Fitting a minibinder to an M91 family zinc metallopeptidase

The site on this M91 family zinc metallopeptidase from Gammaproteobacteria poses a mixed chemical problem. Nonpolar side chains lie among amides and acids, so a binder must cover the oily surface without stranding polar groups that would otherwise bond to water. All structures and outcomes here come from computer prediction, and none has been measured experimentally.

Target sequence: MTIQVIGVNGLSDLQAALYFDSAKTYLSQSNLAAFLISQLEAIPEVLTIKVEVSPNNSCNDNWASSQGTAGTITWNIASRLQVTENPVSRPTAYPFSHMLSTLRPQRRDELSPALILMHEMGHACQAMSGANQDEMLNENRNQDGTLNILAIENINVQAIENTVAMELSEAGCREGIRWDYLDAKALQSR

Starting binder sequence: MKELRMMKIFLLIAVIEFKLEKLYKKLKKAKSKKEKKEIKKEIKKLKKKRNKLEEAFEEVEKE

Computed backbone of the complex, before any changes:
Amino acid sequence: MTIQVIGVNGLSDLQAALYFDSAKTYLSQSNLAAFLISQLEAIPEVLTIKVEVSPNNSCNDNWASSQGTAGTITWNIASRLQVTENPVSRPTAYPFSHMLSTLRPQRRDELSPALILMHEMGHACQAMSGANQDEMLNENRNQDGTLNILAIENINVQAIENTVAMELSEAGCREGIRWDYLDAKALQSR
Amino acid sequence: MKELRMMKIFLLIAVIEFKLEKLYKKLKKAKSKKEKKEIKKEIKKLKKKRNKLEEAFEEVEKE
């Protein structure tokens, strides 16, 4: 298994796996998300996803594979639930329906915790595929040859996040979209 | 590795799809024939790149 899911900050590994499986189920309504996740699961390099529930602002810092790995993501699923809205219990199937609703956007101009996770997995895809170095994406490199972080973030948003958000919206979900990485803060602050 | 190459090609196609959507919206708002012609030229260029990437994806998938 090349995606390793662990619980941190009071979450068990079993709870972390359930949250990740719920996010994957939600995201898989997008063809792009389903495909990219399946490729990350198929490669030998391990992507580690640390799942947490924290009252503080979390860093979803998911840069860059280290030697022999696909990188590490820290995914805080609770901060949005505490700051913007209380989750509403749904009358449908008890465990999966409730977990899916807590991971979905609460407002039309909001990025869900699941889509935020997909954005971070998108960075693993960019790194592992060599897309950051591809000639067709010259904007990913500064004139001195180093990586342009903002350009890499904008490509993630434009190619991965927005595509997944639009495909989820076509499936009836309420994901927000943004044109550029920095515009996402304006959409989330509304 | 097949997975990494497929992943890269899919990402490049997704970038093109996003750029095409922006260009179609820009074309709809364009007022002049000169601006419309320039936008259509870029759309055609991106579609050609997309077709080549789709062919490449199919070849890698068969490996």
């Amino acid at each position: 298994m090349t995606i390793q899911v662990i619980g941190v900050n009071g979450l068990s590994d079993l709870q972390a796996a359930l949250y990740f499986d719920s996010a994957k189920t939600y995201l898989s309504q997008s063809n792009l998300a389903a495909f990219l996740i399946s490729q990350l699961e198929a490669i030998p390099e391990v992507l580690t996803i640390k799942v947490e529930v924290s009252p503080n602002n979390s860093c979803n810092d998911n840069w860059a594979s280290s030697q022999g790995t696909a990188g590490t993501i820290t995914w805080n699923i609770a901060s949005r639930l505490q700051v913007t809205e209380n989750p509403v219990s749904r009358p449908t199937a008890y465990p999966f329906s409730h977990m899916l609703s807590t991971l979905r956007p609460q407002r039309r101009d909001e990025l869900s915790p699941a889509l935020i996770l997909m954005h971070e997995m998108g960075h693993a895809c960019q790194a592992m595929s060599g897309a950051n170095q591809d000639e067709m994406l010259n904007e990913n490199r500064n004139q001195d040859g180093t990586l342009n972080i903002l350009a890499i973030e904008n490509i993630n948003v434009q190619a991965i996040e927005n595509t997944v958000a639009m495909e989820l919206s076509e499936a009836g979900c309420r994901e927000g979209i943004r044109w550029d990485y920095l515009d996402a803060k304006a959409l989330q602050s509304r | 590795m097949k997975e990494l190459r497929m992943m890269k090609i899919f990402l490049l196609i997704a970038v093109i799809e996003f750029k095409l959507e922006k260009l179609y919206k820009k074309l709809k708002k364009a007022k002049s024939k000169k601006e419309k012609k320039e936008i259509k030229k870029e759309i055609k260029k991106l579609k050609k790149k997309r077709n080549k990437l789709e062919e490449a994806f199919e070849e890698v998938e068969k490996e």

The binder has 63 residues in two helices, with helix 1 making most of the contact. Each trial applies one or more swaps to the incumbent, the best design so far, and is compared with it. Swaps always refer to the binder.

Trial 1. Binder F10, in helix 1, rests against target L32 and F35. What does F10D do?

Result: Predicted affinity falls sharply, and the variant cannot be placed reliably on the target. Aspartate is costly to strip of water, and these nonpolar neighbours probably offer its charge nothing in return. The incumbent stays.

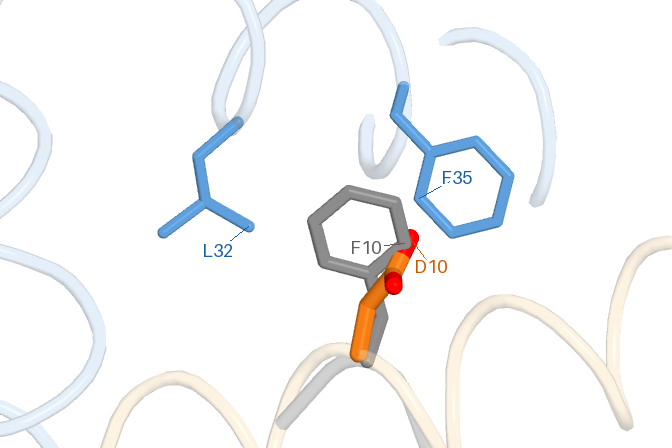
F10D laid onto the earlier pose beside target L32 and F35, with the old side chain gray, the new one orange and target residues blue. Throughout, dashed lines are the polar contacts of just the one model drawn; the description keeps to bonds found in a majority of the models.

Trial 2. Further along helix 1, A14 touches target A159, and F18 lies against target Q158 and W179. How does A14D/F18W fare?

Result: The pair is predicted to be very damaging, again leaving the pose uncertain, and is dropped. A poorly accommodated acid or an oversized ring could be responsible, but the two cannot be separated.

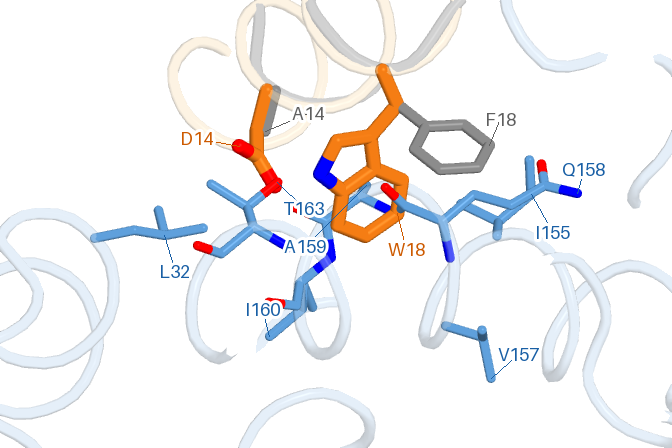
A14D/F18W laid onto the earlier pose near target Q158, A159 and T163.

Trial 3. Binder L12 sits among target D134, M136 and L137. What follows from L12F?

Result: Predicted affinity is lower, so leucine stays. With no dependable pose to inspect, it is only a guess that a rigid ring fits here less easily.

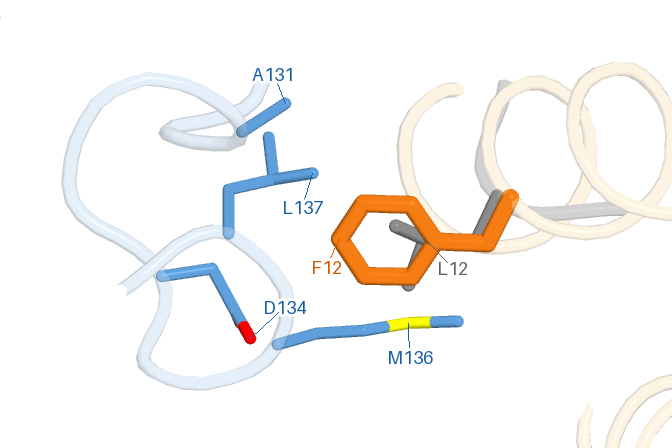
L12F with target A131, D134, M136 and L137.

Trial 4. Binder M7 touches target Q39, C125 and S129, while E61 in helix 2 has no lasting contact. F10 and F18 sit as before. What about M7I/F10L/F18V/E61Q?

Result: Predicted affinity is about the same, and the incumbent stays. I7 adds target L36, L10 keeps only target F35, V18 keeps only target Q158, and Q61 remains unengaged. Binder K49 also meets target M136. Neither aromatic ring seems indispensable, although gains and losses may cancel.

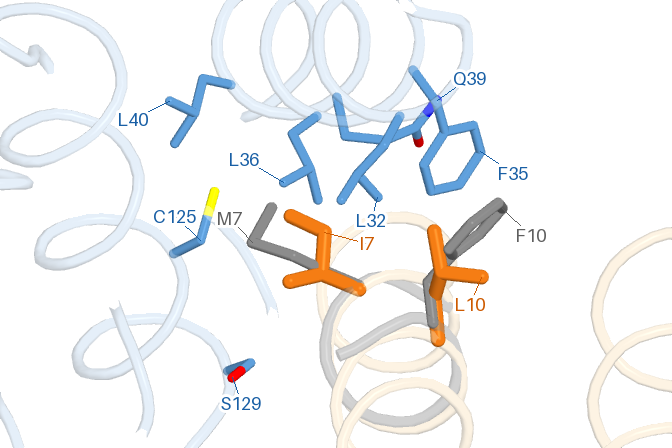
M7I and F10L with target L32, F35, L36, Q39, C125 and S129.

Trial 5. Binder E3 touches target Q39, A42 and I43, and L11 touches target L36, C125 and I160. V15 meets target L137 and A159, while K19 grazes target E139. What does E3A/L11F/V15Q/K19R bring?

Result: The set is predicted to be tolerated, without a gain, and is not kept. Q15 hydrogen-bonds to target N140, R19 forms a salt bridge with target E139, and F11 trades target L36 for Q126 and A131. A3 retains only target Q39, and binder L12, A14 and F18 lose contacts. The new polar bonds may just offset the lost packing.

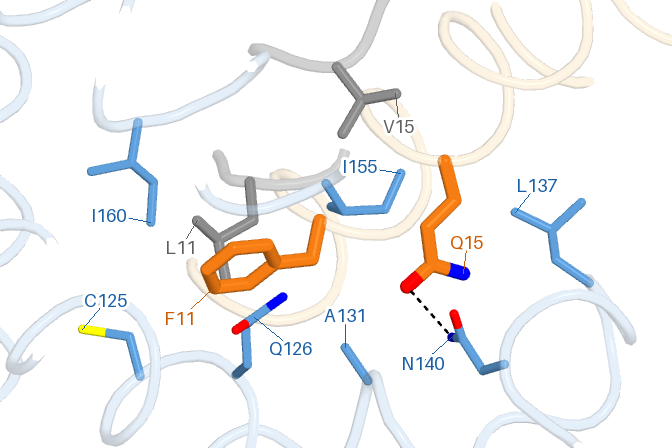
L11F and V15Q with target C125, Q126, L137, N140 and I160.

Trial 6. Binder F10 still lies against target L32 and F35. How does F10V compare?

Result: Predicted affinity rises greatly, and this becomes the incumbent. V10 touches only target F35, while binder V15 picks up target M136. A compact nonpolar group may let the helix settle better, even though it reaches less of the target itself.

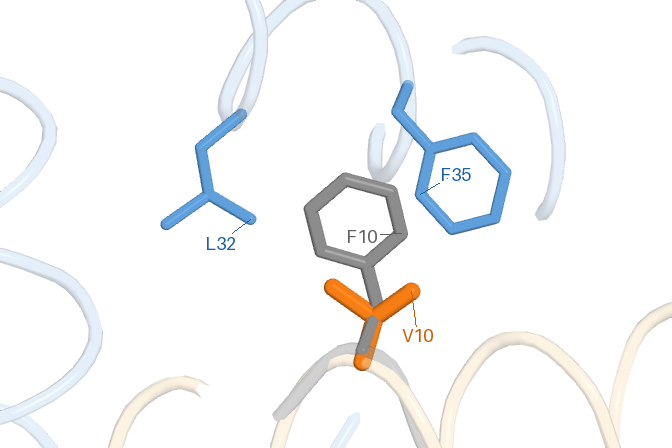
F10V with target L32 and F35.

Trial 7. Binder E3 lies along target Q39, A42 and I43, and L4 against target I43 and M128. K8 touches target A131 and forms a salt bridge with target D134, and L53 in helix 2 brushes target M136. What happens with E3I/L4Y/K8Q/L53I?

Result: This set comes out far behind in the prediction and is discarded. I3 keeps the same neighbours and Y4 gains a hydrogen bond to target E45, but Q8 loses the salt bridge and I53 has no steady partner. Binder V15 also leaves target M136, and binder F57 leaves target F35. The losses may outweigh the new bond, though no single swap can be blamed.

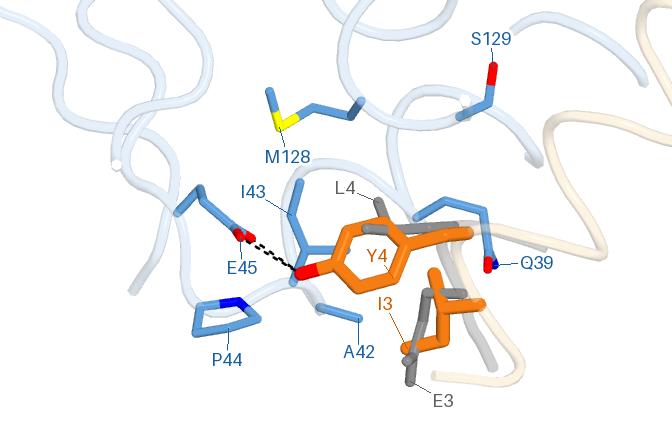
E3I and L4Y with target Q39, A42, I43, E45 and M128.

Trial 8. Binder L4 and K8 keep those contacts, V10 touches target F35, and V15 touches target M136 and L137. How does L4M/K8L/V10M/V15Q do?

Result: The swaps are predicted to destabilize the complex severely and are not kept. The binder adopts a different pose: M4 moves to target L36, Q39, C125 and S129, L8 meets target I160, and Q15 hydrogen-bonds to the backbone of target Q158. M10 has no stable contact. Together the swaps seem to upset the helix's alignment.

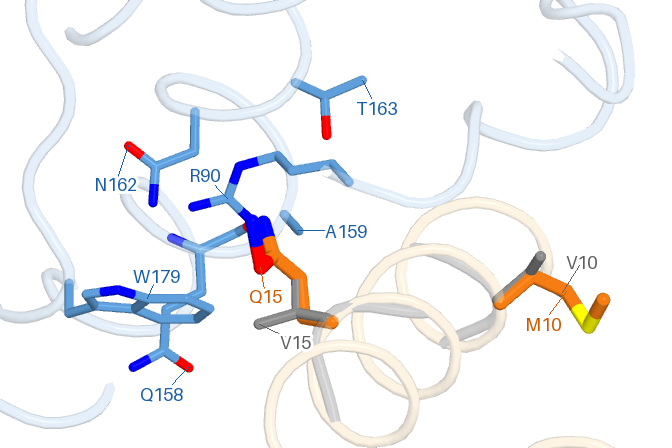
V15Q and V10M near target Q158 and A159, with the old binder laid onto the new pose.

Trial 9. Binder V15 rests on target M136 and L137, and F18 on target Q158 and W179. What does V15Y/F18V do?

Result: Predicted affinity is higher, and the pair joins the incumbent. Y15 hydrogen-bonds to target Q126 and N132 and lies against target A131, L137, I155 and A159, while V18 meets target Q158 and A159. Binder K19 bonds to the backbone of target M136, although K8 loses its salt bridge. Tyrosine's ring and hydroxyl plausibly suit this mixed surface, but the credit belongs to the pair.

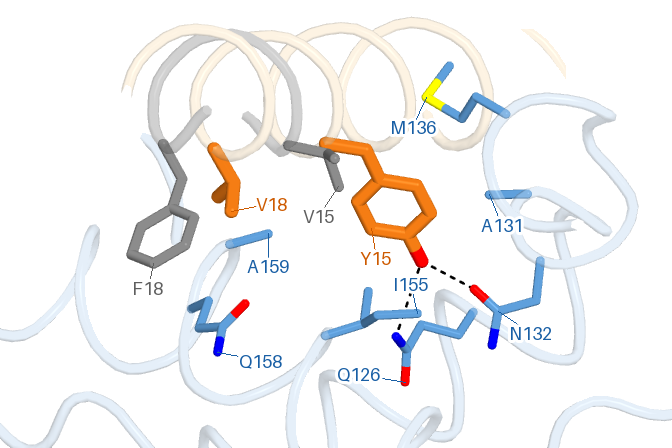
V15Y/F18V with target Q126, A131, N132, I155, Q158 and A159.

Trial 10. Binder V18 touches target Q158 and A159. In helix 2, K49 now forms a salt bridge with target D134 and touches target M136. What is the effect of V18I/K49N?

Result: Predicted affinity falls steeply, so both swaps are dropped. N49 loses its hold and I18 keeps only target Q158. Binder Y15 loses its bond to target Q126 and its packing with A131 and A159. Either swap could contribute, and the return of binder K8's salt bridge does not compensate.

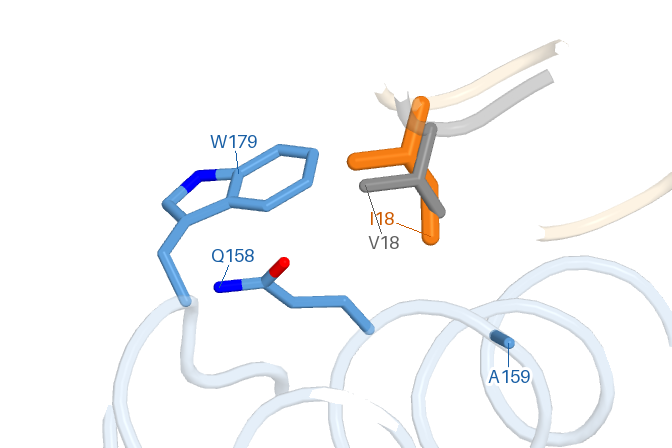
V18I with target Q158, A159 and W179.

Trial 11. Binder E3 still meets target Q39, A42 and I43, while L12 touches target A131, D134 and M136. How does E3L/L12H fare?

Result: The pair is predicted to be strongly damaging, and the incumbent stands. L3 keeps the same neighbours, but H12 retains only target M136. Binder M1 loses target I43 and P44, and binder L11 loses target A131. As in trial 3, a ring may suit position 12 poorly, though E3L could also matter.

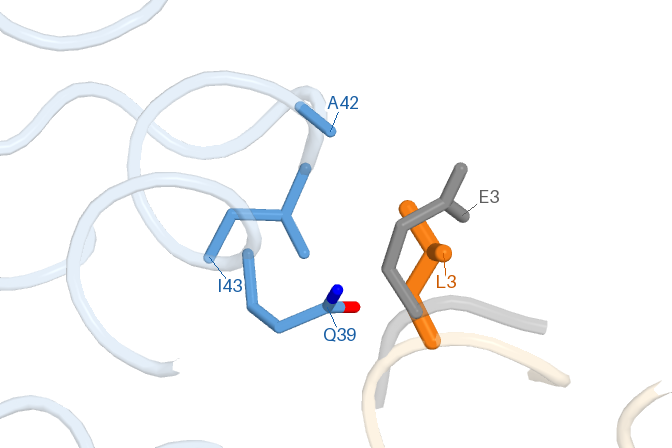
E3L with target Q39, A42 and I43.

Trial 12. Binder M6 makes only glancing contact with target F35 and Q39. What comes of M6F?

Result: Predicted affinity is much lower, and the swap is rejected. F6 does pack against both residues, but binder M7 loses target S129 and binder Y15 loses target Q126 and A131. The ring may shift the helix, gaining locally at a cost further along.

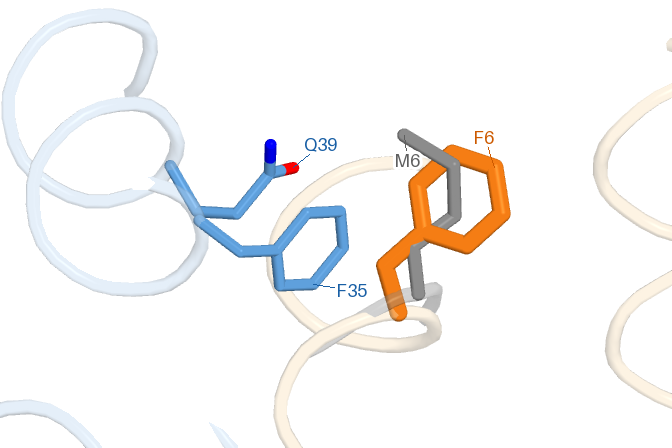
M6F with target F35 and Q39.

Trial 13. Binder L11 is surrounded by target L36, C125, Q126, A131 and I160. What does L11F do alone?

Result: It comes out far behind in the prediction, so leucine remains. F11 gives up target L36 and C125 and reaches I155, while binder Y15 switches its hydrogen bond from target Q126 to E139. The swap was tolerated in trial 5 alongside Q15 and other changes, so rings at both 11 and 15 may crowd each other.

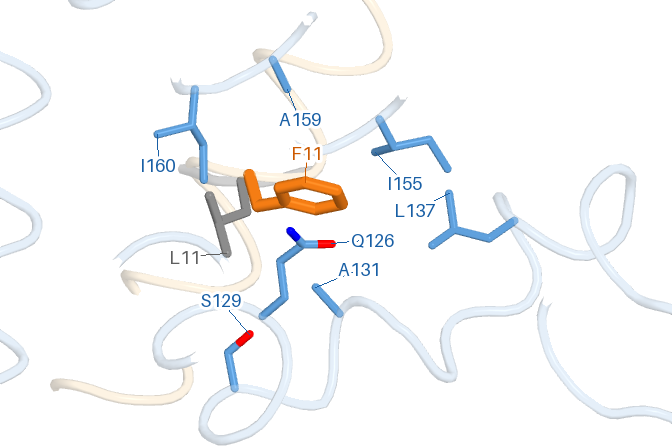
L11F with target Q126, A131, I155 and I160.

Trial 14. Binder V10 touches target F35. How does V10A compare?

Result: Predicted affinity falls, and valine is retained. A10 still meets target F35, but binder Y15 again trades its bond to target Q126 for one to E139 and loses packing. Alanine may be too small to support the helix in the same position.

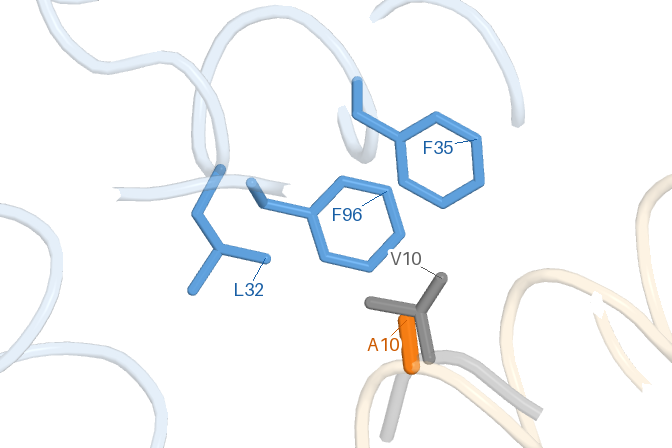
V10A with target L32, F35 and F96.

Trial 15. Binder M1, in the loop before helix 1, touches target I43 and P44, and E3 touches target Q39, A42 and I43. M6 skims target F35 and Q39, and A14 meets target A159. What about M1S/E3P/M6L/A14R?

Result: The set is predicted to be advantageous and becomes the incumbent. R14 hydrogen-bonds to target T163 and the backbone of target A159, packing against both. L6 settles on target F35, P3 keeps the old neighbours, and S1 only brushes target I43. Binder M7 adds target L40. Arginine's reach and hydrogen-bond donors offer a plausible explanation, and proline is often comfortable at a helix's start, but no swap is isolated.

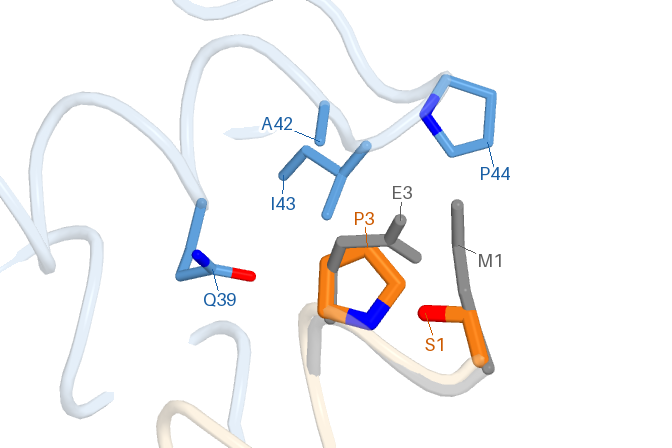
M1S and E3P with target Q39, A42, I43 and P44.

Trial 16. Binder L4 lies against target I43 and M128. What does L4M do alone?

Result: Predicted affinity barely moves, and the incumbent stays. M4 keeps both neighbours, although binder M7 loses target L40 and S129. Similar nonpolar chains seem to serve here, so L4M alone probably does not explain trial 8.

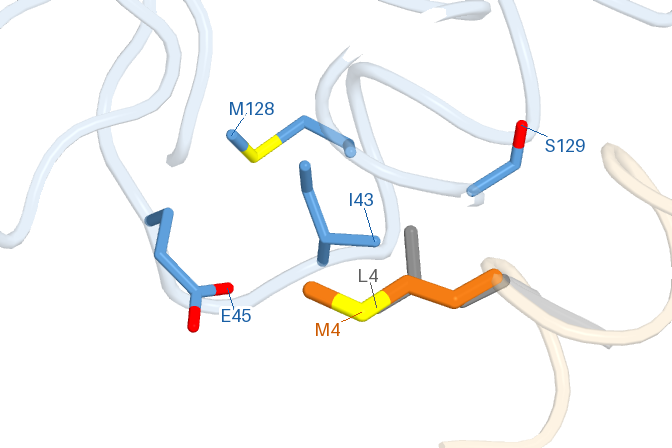
L4M with target I43, E45, M128 and S129.

Trial 17. Binder K25, further along helix 1, has no lasting contact with the target. What follows from K25Y?

Result: The swap is neutral in the prediction and is not kept. Y25 finds no steady partner either, which suggests that this position lies outside the interface.

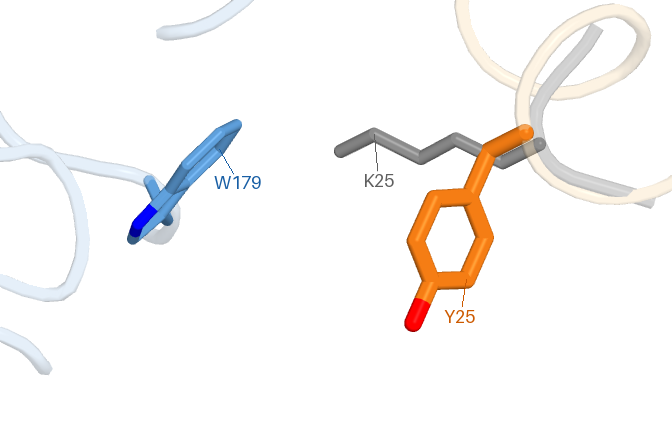
K25Y with target W179.

The best design is the one from trial 15, carrying M1S/E3P/M6L/F10V/A14R/V15Y/F18V. Its predicted affinity is far higher than the starting binder's, and its interface is modelled with confidence.

Final binder sequence: SKPLRLMKIVLLIRYIEVKLEKLYKKLKKAKSKKEKKEIKKEIKKLKKKRNKLEEAFEEVEKE

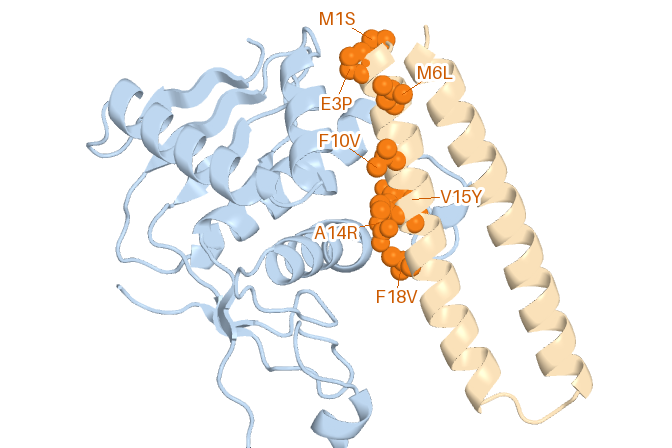
The whole final complex, with the target pale blue, the binder pale orange and side chains that differ from the start as orange spheres.

The predictions favor a helix that presents nonpolar side chains of moderate size. Binder position 10 does best with valine against target F35, with leucine at 6 beside it. Position 4 accepts leucine or methionine against target I43 and M128. Binder M7 and L11 cover the area around target C125, and L12 meets target A131 and M136.

Further along, the favored combination adds polar bonds to that packing: binder Y15 to target Q126, R14 to target A159 and T163, and K19 to target M136 and E139, with a small V18 beside target Q158. These assignments are less certain, since the swaps at 14, 15 and 18 came in groups. From helix 2, K49 and F57 rest on target M136 and F35.

The predictions argue against aspartate or alanine at binder position 10, and against phenylalanine at 6, at 12, or at 11 alongside Y15. They also discourage judging a swap only by its own contacts, since several designs with lower predicted affinity lose the bond between binder Y15 and target Q126 after a change elsewhere.